Client: The target is a lipocalin-like domain-containing protein from an unclassified Streptomyces: MEIVGTWSGTVCVENSLFGAQEDATVGEEPWTELDLDSGPLVAGRGALLIVSPSIDHDADVTVQVLSGAPNAREQAGWATAGRAVYHSTGTDLAVCSLTQGFESTGLELQERTYSVRLLRRQVQMEEQNDAFLIQLW

The starting nanobody is: QVQLQESGGGLVQAGGSLRLSCAASGSTSSIFAMGWYRQAPGKQREFVAISINRLKVRAGSVKGRFTISRDNAKNTVYLQMNSLEPEDTAVYYCNVRDREAAYWGQGTQVTVSA

In silico complex, binder last:
């Protein structure tokens, strides 16, 4: 299993929420298409929503596309926070918050179903941003 | 510009239920998000549930026990809390967001006794 693509950036989290949306679904109100009655990670068609443990803050976010399933064991220093099934439209994925703009990841996704897991950094020093890792395969 | 009035807190035995309400008044026409956060003694304020237009999100720790609902005609958000546990003891805060700002209620105490 190899990392095929990666993006990292800082996201302005509002109301404990941030997400990602693909170009093809821009203007479609993707939040209204998601069933988000569960968990810190929910995925739909061309969209992801993530619930942060903090309310309004910056978060360090990394998105990775993997060639296959990652090891079932958790990565050292990271805890699995959620899993989902994601239906990509094959267009560019951008990370976003409720009121702040979009930041393109430049990741090349295929129009297919991906498995997704969300990991959160296990140990945060007070001055560190919350950190999230999103893996798709 | 937006004023919030919270109600519905109190003391309840474990296994009991409470319904929290938060009514928004003032410049309410552009409100798109209404939700609930809580802060237990010695802990940081944490997310409980939010309603964004038709979308509802709940923290995993309250899934199956709490339900968020909204009456847009009254600009009011509700949190129905069932099967309460002592760990749910906290001050519960209403939060409302429009395009310009987030607004917070003053909080209502919920105490769940064993």
């Amino acid at each position: 299993m190899e990392i095929v693509g990666t993006w990292s950036g800082t996201v302005c989290v509002e109301n404990s929420l941030f997400g990602a949306q693909e170009d093809a679904t821009v203007g479609e109100e993707p939040w209204t298409e998601l069933d988000l009655d569960s968990g810190p990670l929910v995925a739909g068609r061309g969209a992801l929503l993530i619930v942060s443990p903090s309310i309004d803050h910056d978060a360090d976010v990394t998105v990775q596309v993997l060639s296959g399933a990652p090891n079932a064991r958790e990565q050292a220093g990271w805890a699995t926070a959620g899993r989902a099934v994601y239906h990509s439209t094959g267009t560019d994925l951008a990370v976003c918050s409720l009121t702040q703009g979009f930041e393109s990841t430049g990741l090349e996704l295929q129009e297919r179903t991906y498995s997704v897991r969300l990991l959160r950094r296990q140990v945060q020093m007070e001055e560190q941003n919350d950190a999230f890792l999103i893996q798709l395969w | 510009q937006v004023q919030l009035q919270e109600s519905g807190g109190g003391l309840v035995q474990a296994g009991g239920s409470l319904r929290l309400s938060c009514a928004a008044s003032g410049s309410t026409s552009s409100i798109f998000a209404m939700g609930w956060y809580r802060q237990a003694p010695g802990k940081q304020r944490e997310f409980v549930a939010i309603s964004i237009n038709r979308l509802k999100v709940r923290a995993g720790s309250v899934k199956g026990r709490f339900t968020i609902s909204r009456d847009n005609a009254k600009n009011t958000v509700y949190l129905q809390m069932n099967s309460l546990e002592p760990e749910d003891t906290a001050v519960y805060y209403c939060n409302v967001r429009d395009r310009e700002a987030a607004y917070w209620g003053q909080g209502t105490q919920v105490t769940v006794s064993a």

Consultant: All structures and binding changes here are computed predictions, not measurements.

Client: Numbering sequentially along each chain, the first trial makes V57W and R58E in CDR2. Is that a stronger predicted binder than the start, or a weaker one?

Consultant: A far weaker one, so the start remains the incumbent. Binder Val57 rests against target Leu36, and binder Arg58 grazes target Leu36, Asp37 and Ser38. The variant cannot be placed reliably. Tryptophan may be too bulky, or glutamate may repel target Asp37.

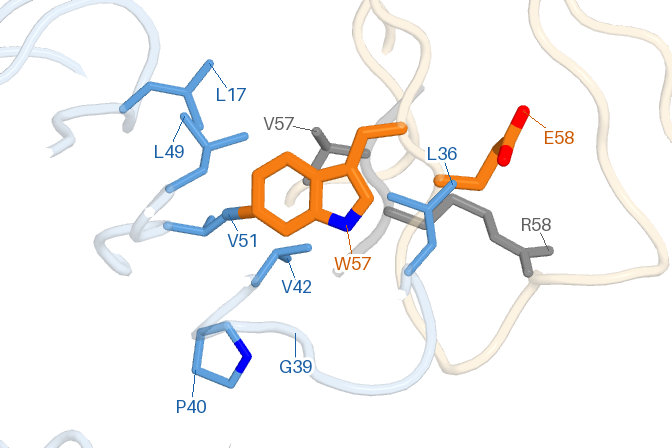
V57W and R58E near target Leu36, Val42 and Leu49, with old side chains gray, new ones orange and target residues blue. Each close-up shows one of several predicted models, with close polar atoms joined by dashes; the text follows the consensus of the predictions, so the two can differ.

Client: Is predicted binding gained or reduced with R58G?

Consultant: Gained, and this becomes the incumbent. Like the arginine, glycine only brushes the target loop around Leu36 and Asp37, while binder Ile52 loses its packing against target Leu98. These contacts don't explain the gain.

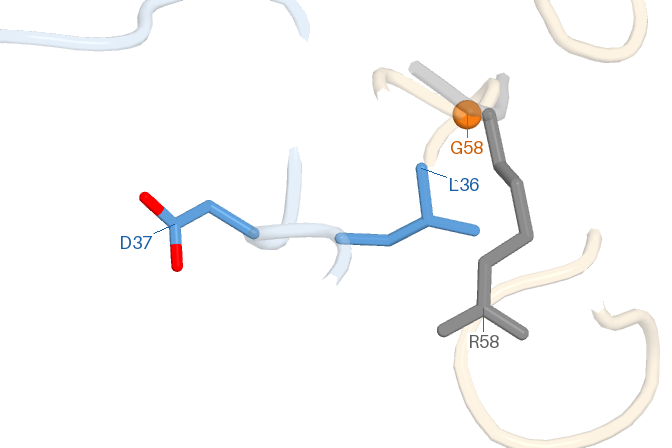
R58G beside target Leu36 and Asp37.

Client: Tell me if N53H with R97K compromises binding.

Consultant: Yes, predicted binding suffers badly, with no dependable pose. Binder Asn53 hardly reaches target Glu29, but Arg97 in CDR3 forms salt bridges with target Glu14 and Asp56 and hydrogen-bonds to target Asn15. Lysine keeps the charge without arginine's branched hydrogen-bonding tip, making it the likelier cause, though neither mutation is isolated.

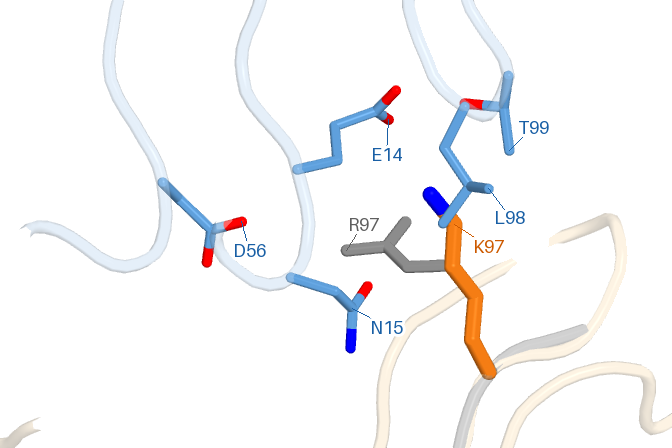
R97K laid onto the earlier pose, near target Glu14, Asn15 and Asp56.

Client: Weaker or stronger: the binder with K56R?

Consultant: Weaker, in the prediction. Lys56 in CDR2 lies against target Leu36, whereas arginine only skims target Leu34 and Leu36. The charge is unchanged, so a poorer fit is the plausible reason.

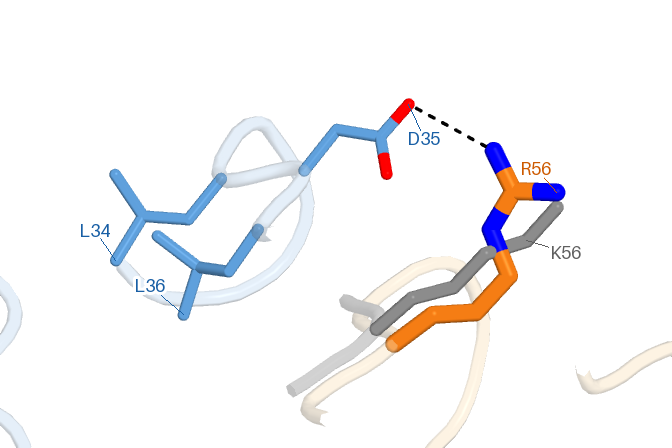
K56R alongside target Leu34, Asp35 and Leu36.

Client: Which better describes F32W with V57T: stronger than the incumbent, or weaker?

Consultant: It is predicted to be much weaker. Phe32 in CDR1 sits against target Leu98 and Thr99, and binder Val57 borders a hydrophobic target patch of Leu36, Val42, Leu49 and Val51. No convincing pose emerges. The larger ring could crowd its site, or threonine's hydroxyl could suit that patch poorly.

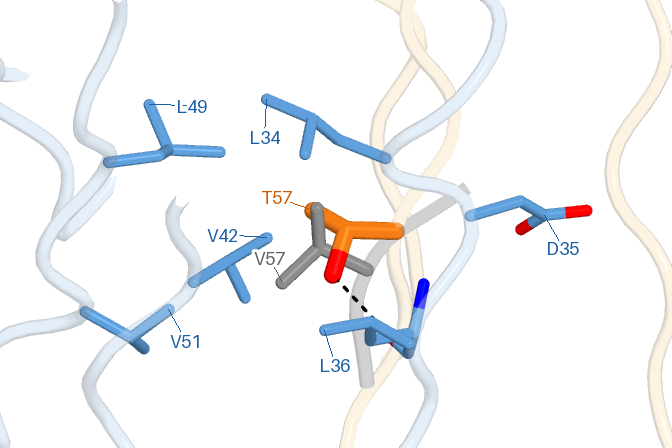
V57T near target Leu36, Val42, Leu49 and Val51.

Client: Is binding gained or reduced with N53D and L55F, both in CDR2?

Consultant: Predicted binding is reduced. Binder Asp53 loses asparagine's faint contact with target Glu29. Binder Leu55 packs against target Trp31, and phenylalanine keeps that contact while adding target Leu34. The contacts give no clear explanation, although the new acid might repel target Glu29.

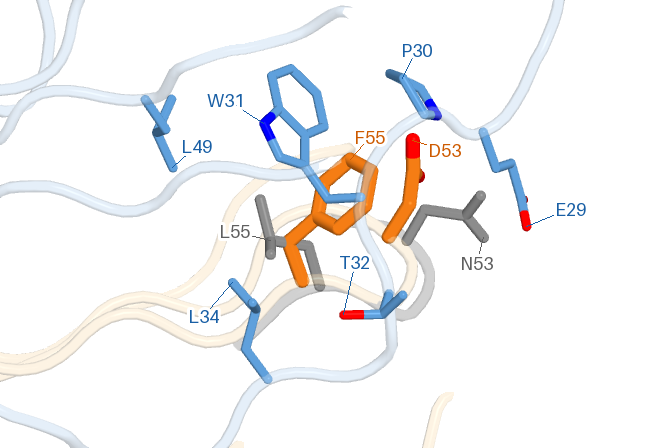
N53D and L55F with target Glu29, Trp31 and Leu34.

Client: Tell me if G58R with D98T compromises binding.

Consultant: It doesn't; predicted binding strengthens, and both mutations carry forward. Where glycine made glancing contact, binder Arg58 forms salt bridges with target Asp35 and Asp37 and backbone hydrogen bonds with target Leu36 and Ser38. Binder Lys56 pairs its backbone with target Leu34, and binder Leu55 adds packing against target Leu34 and Leu36. In CDR3, Thr98 grazes target Thr99, where aspartate had no stable contact, and Arg97 stops packing against target Asn15.

This design differs from the start only by D98T, so removing that acid may help the binder settle against an acidic surface, letting its restored arginine engage.

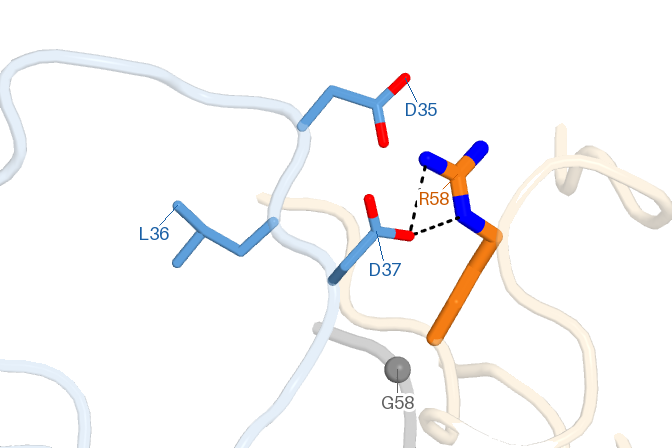
G58R beside target Asp35, Leu36 and Asp37.

Client: Weaker or stronger with R58L?

Consultant: Far weaker, as modelled. Leucine makes no lasting contact, so arginine's salt bridges and backbone bonds disappear, along with the bond from binder Lys56 to target Leu34. A hydrophobic side chain probably suits this acidic stretch poorly. The earlier glycine, by contrast, replaced an arginine that was hardly engaged.

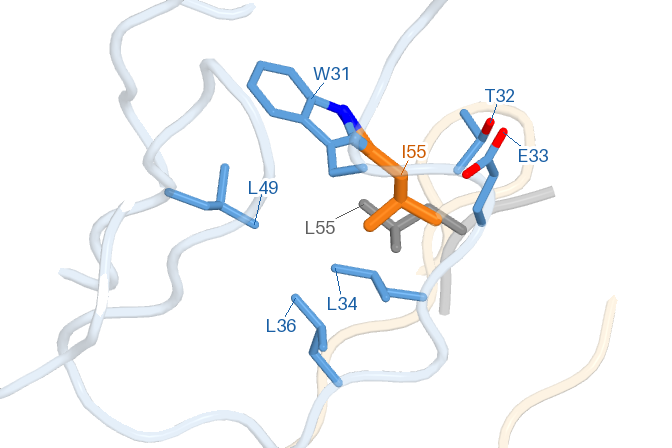
R58L beside target Asp35, Leu36 and Asp37.

Client: Is the variant with L55I and A59K a stronger binder, or a weaker one?

Consultant: A much weaker one by prediction, with no reliable placement. This trial precedes R58L in the run and faces the same incumbent. Binder Leu55 nestles against target Trp31, Leu34 and Leu36, and binder Ala59 just reaches target Ser38. Isoleucine's branching near the backbone could spoil that fit, or lysine could be too long for alanine's place.

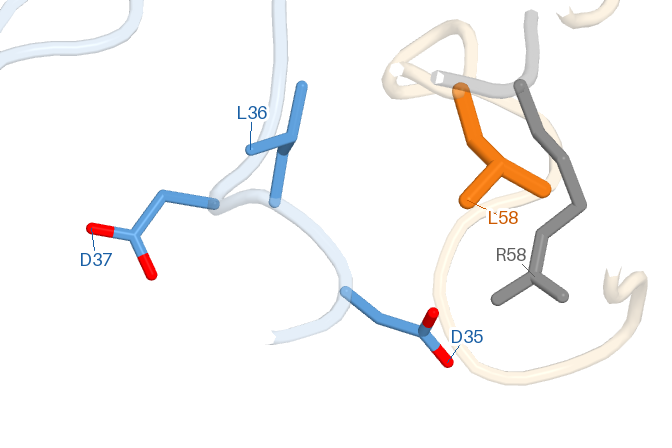
R58L with target Asp35, Leu36 and Asp37.

Client: Is predicted binding gained or reduced with I52E and R97Q?

Consultant: Greatly reduced, and the pose becomes uncertain. Glutamine cannot make binder Arg97's salt bridges to target Glu14 and Asp56. Glutamate also puts a charge where Ile52 in CDR2 lightly meets target Leu17 and Leu98. Either could be responsible.

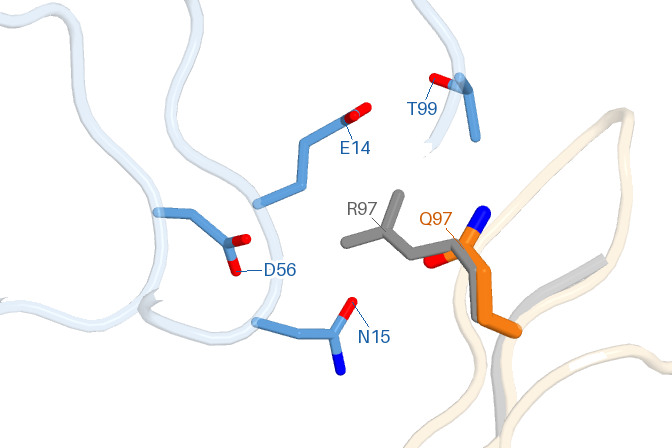
R97Q laid onto the earlier pose, near target Glu14, Asn15 and Asp56.

Client: Tell me if V57Y compromises binding.

Consultant: Yes, severely, according to the prediction. Binder Val57 sits at the edge of target Leu36, Ser38 and Leu49, and tyrosine yields no trustworthy pose. Together with the tryptophan and threonine variants, this suggests a site for something both small and nonpolar.

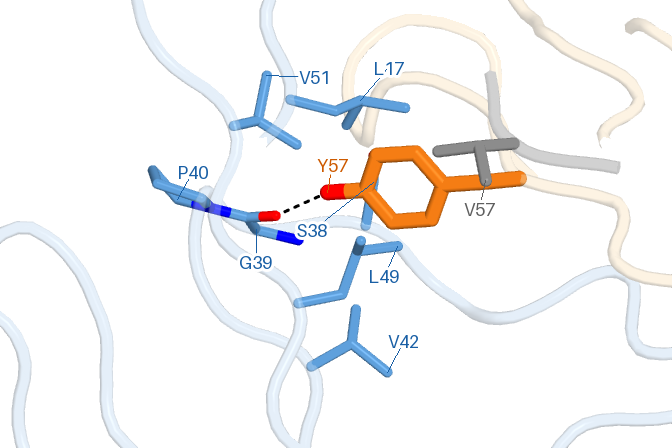
V57Y near target Ser38, Val42 and Leu49.

Client: Weaker or stronger: L55D with N95K?

Consultant: Far weaker in the prediction, and the pose shifts. Binder Asp55 gives up leucine's hydrophobic contacts. In CDR3, Lys95 trades asparagine's hydrogen bond to target Asn15 for packing against target Asn15 and Ile55 and a salt bridge with target Asp56. Binder Tyr37 and Lys56 also lose hydrogen bonds. The new contacts apparently cannot offset the losses.

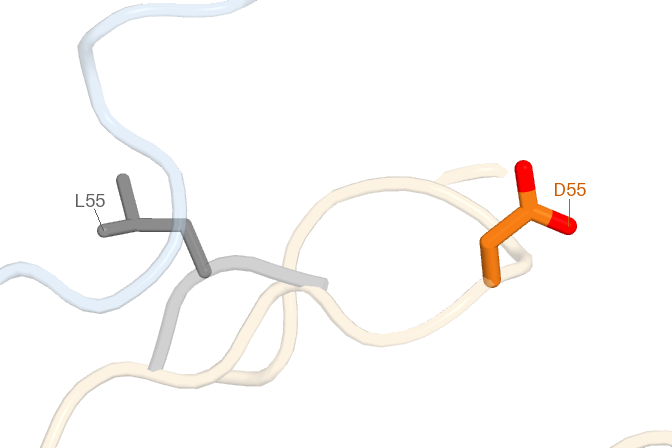
L55D with the old binder laid onto the new pose and no target residue close enough to draw.

Client: Which describes L55V with R58I: a stronger predicted binder, or a weaker one?

Consultant: A far weaker one. Binder Val55 meets target Trp31 and Thr32 but misses the leucines, and binder Ile58 holds no steady contact. Binder Lys56 loses its backbone bonds to target Leu34 and Leu36. Framework Lys63 gains a salt bridge with target Asp37, but the loosening of CDR2 probably matters more.

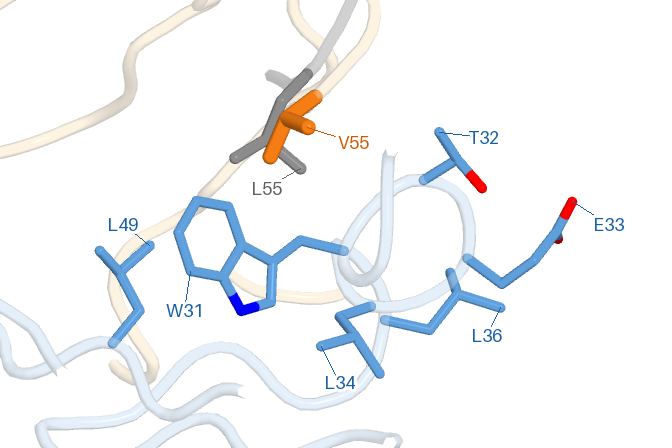
L55V near target Trp31, Thr32, Leu34 and Leu36.

Client: Is binding gained or reduced with R97W?

Consultant: Computed binding drops sharply, leaving no credible pose. This lone mutation shows that the position matters. Bulky, neutral tryptophan presumably cannot replace arginine between target Glu14 and Asp56.

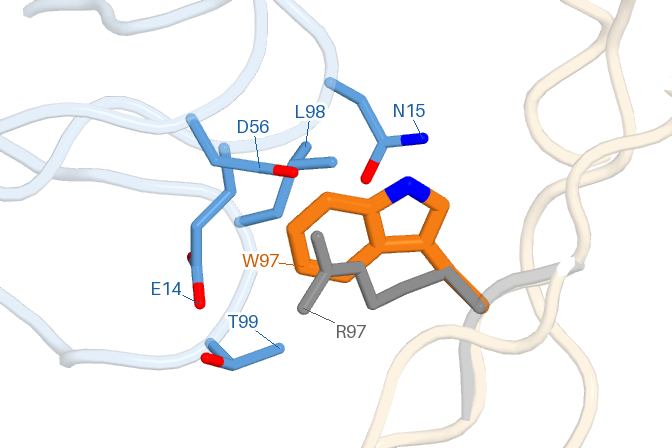
R97W laid onto the earlier pose, near target Glu14, Asn15 and Asp56.

Client: Does L55F with A59Q compromise binding?

Consultant: Yes, the expected loss is large. Binder Phe55 keeps target Trp31 and Leu36 but loses Leu34, while binder Gln59 grazes target Ser38 as alanine does. Binder Arg54 and Lys56 lose packing against target Leu34 and Asp35, respectively, although binder Val57 and Arg97 gain some. The added bulk may unsettle CDR2 along the target strand.

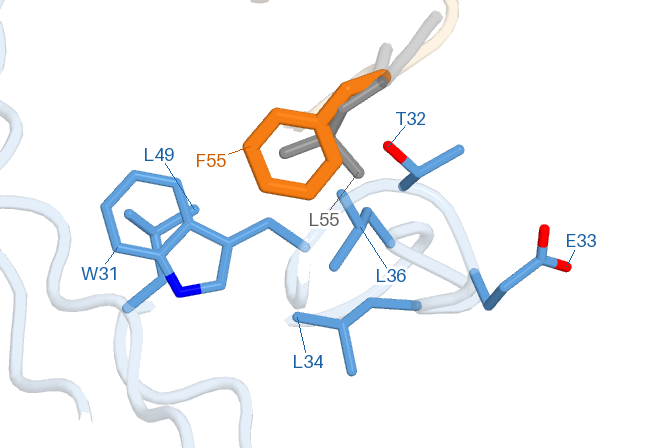
L55F near target Trp31, Leu34 and Leu36.

Client: Weaker or stronger: F32E with A101G?

Consultant: Stronger, as predicted, making it the incumbent. Binder Glu32 keeps phenylalanine's contact with target Thr99 but not Leu98, and CDR3 position 101 has no stable contact before or after. The pose shifts: binder Phe47 moves from target Val51 to Leu36, binder Ile52 packs against target Leu98, and binder Leu55 exchanges target Leu36 for Thr32. The gain may come from this reseating, but neither mutation can be credited alone.

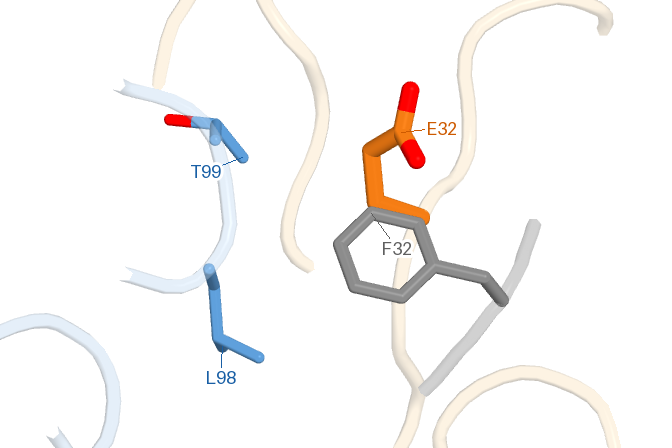
F32E beside target Leu98 and Thr99.

Client: Which design is best overall?

Consultant: The one carrying F32E, D98T and A101G, with Arg58 restored. It is predicted to bind far better than the start, with moderate confidence in its interface: QVQLQESGGGLVQAGGSLRLSCAASGSTSSIEAMGWYRQAPGKQREFVAISINRLKVRAGSVKGRFTISRDNAKNTVYLQMNSLEPEDTAVYYCNVRTREGAYWGQGTQVTVSA

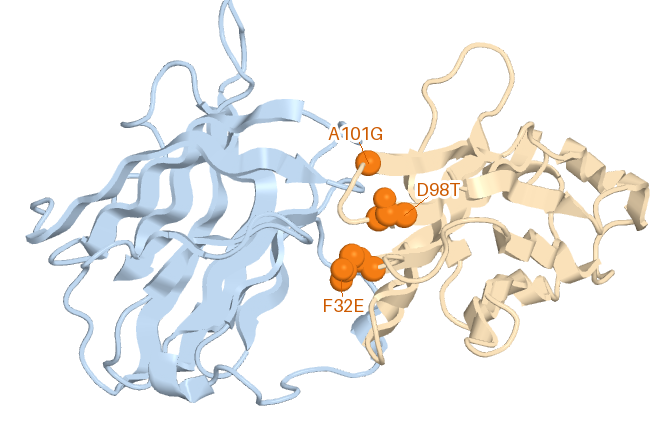
The final complex, with the target pale blue, the binder pale orange and side chains that differ from the start as orange spheres.

Client: What does this target want from a binder?

Consultant: The predictions favor arginine at binder position 97, bridging target Glu14 and Asp56 and joining binder Tyr37 and Asn95 in hydrogen-bonding to target Asn15. They also favor CDR2 pairing its backbone along target Thr32 to Leu36. There the binder does best with leucine at 55 against target Trp31 and Leu34, lysine at 56, small nonpolar valine at 57, and arginine at 58 once it engages target Asp35. Neutral threonine is preferred to aspartate at binder position 98, and binder Glu32 and Gly101 are supported only as a pair.

The predictions argue against replacing binder Arg97, or putting aromatic bulk at 57 or a hydrophobic side chain at 58. Replacing binder Leu55 also looks risky, though that evidence comes entirely from paired mutations.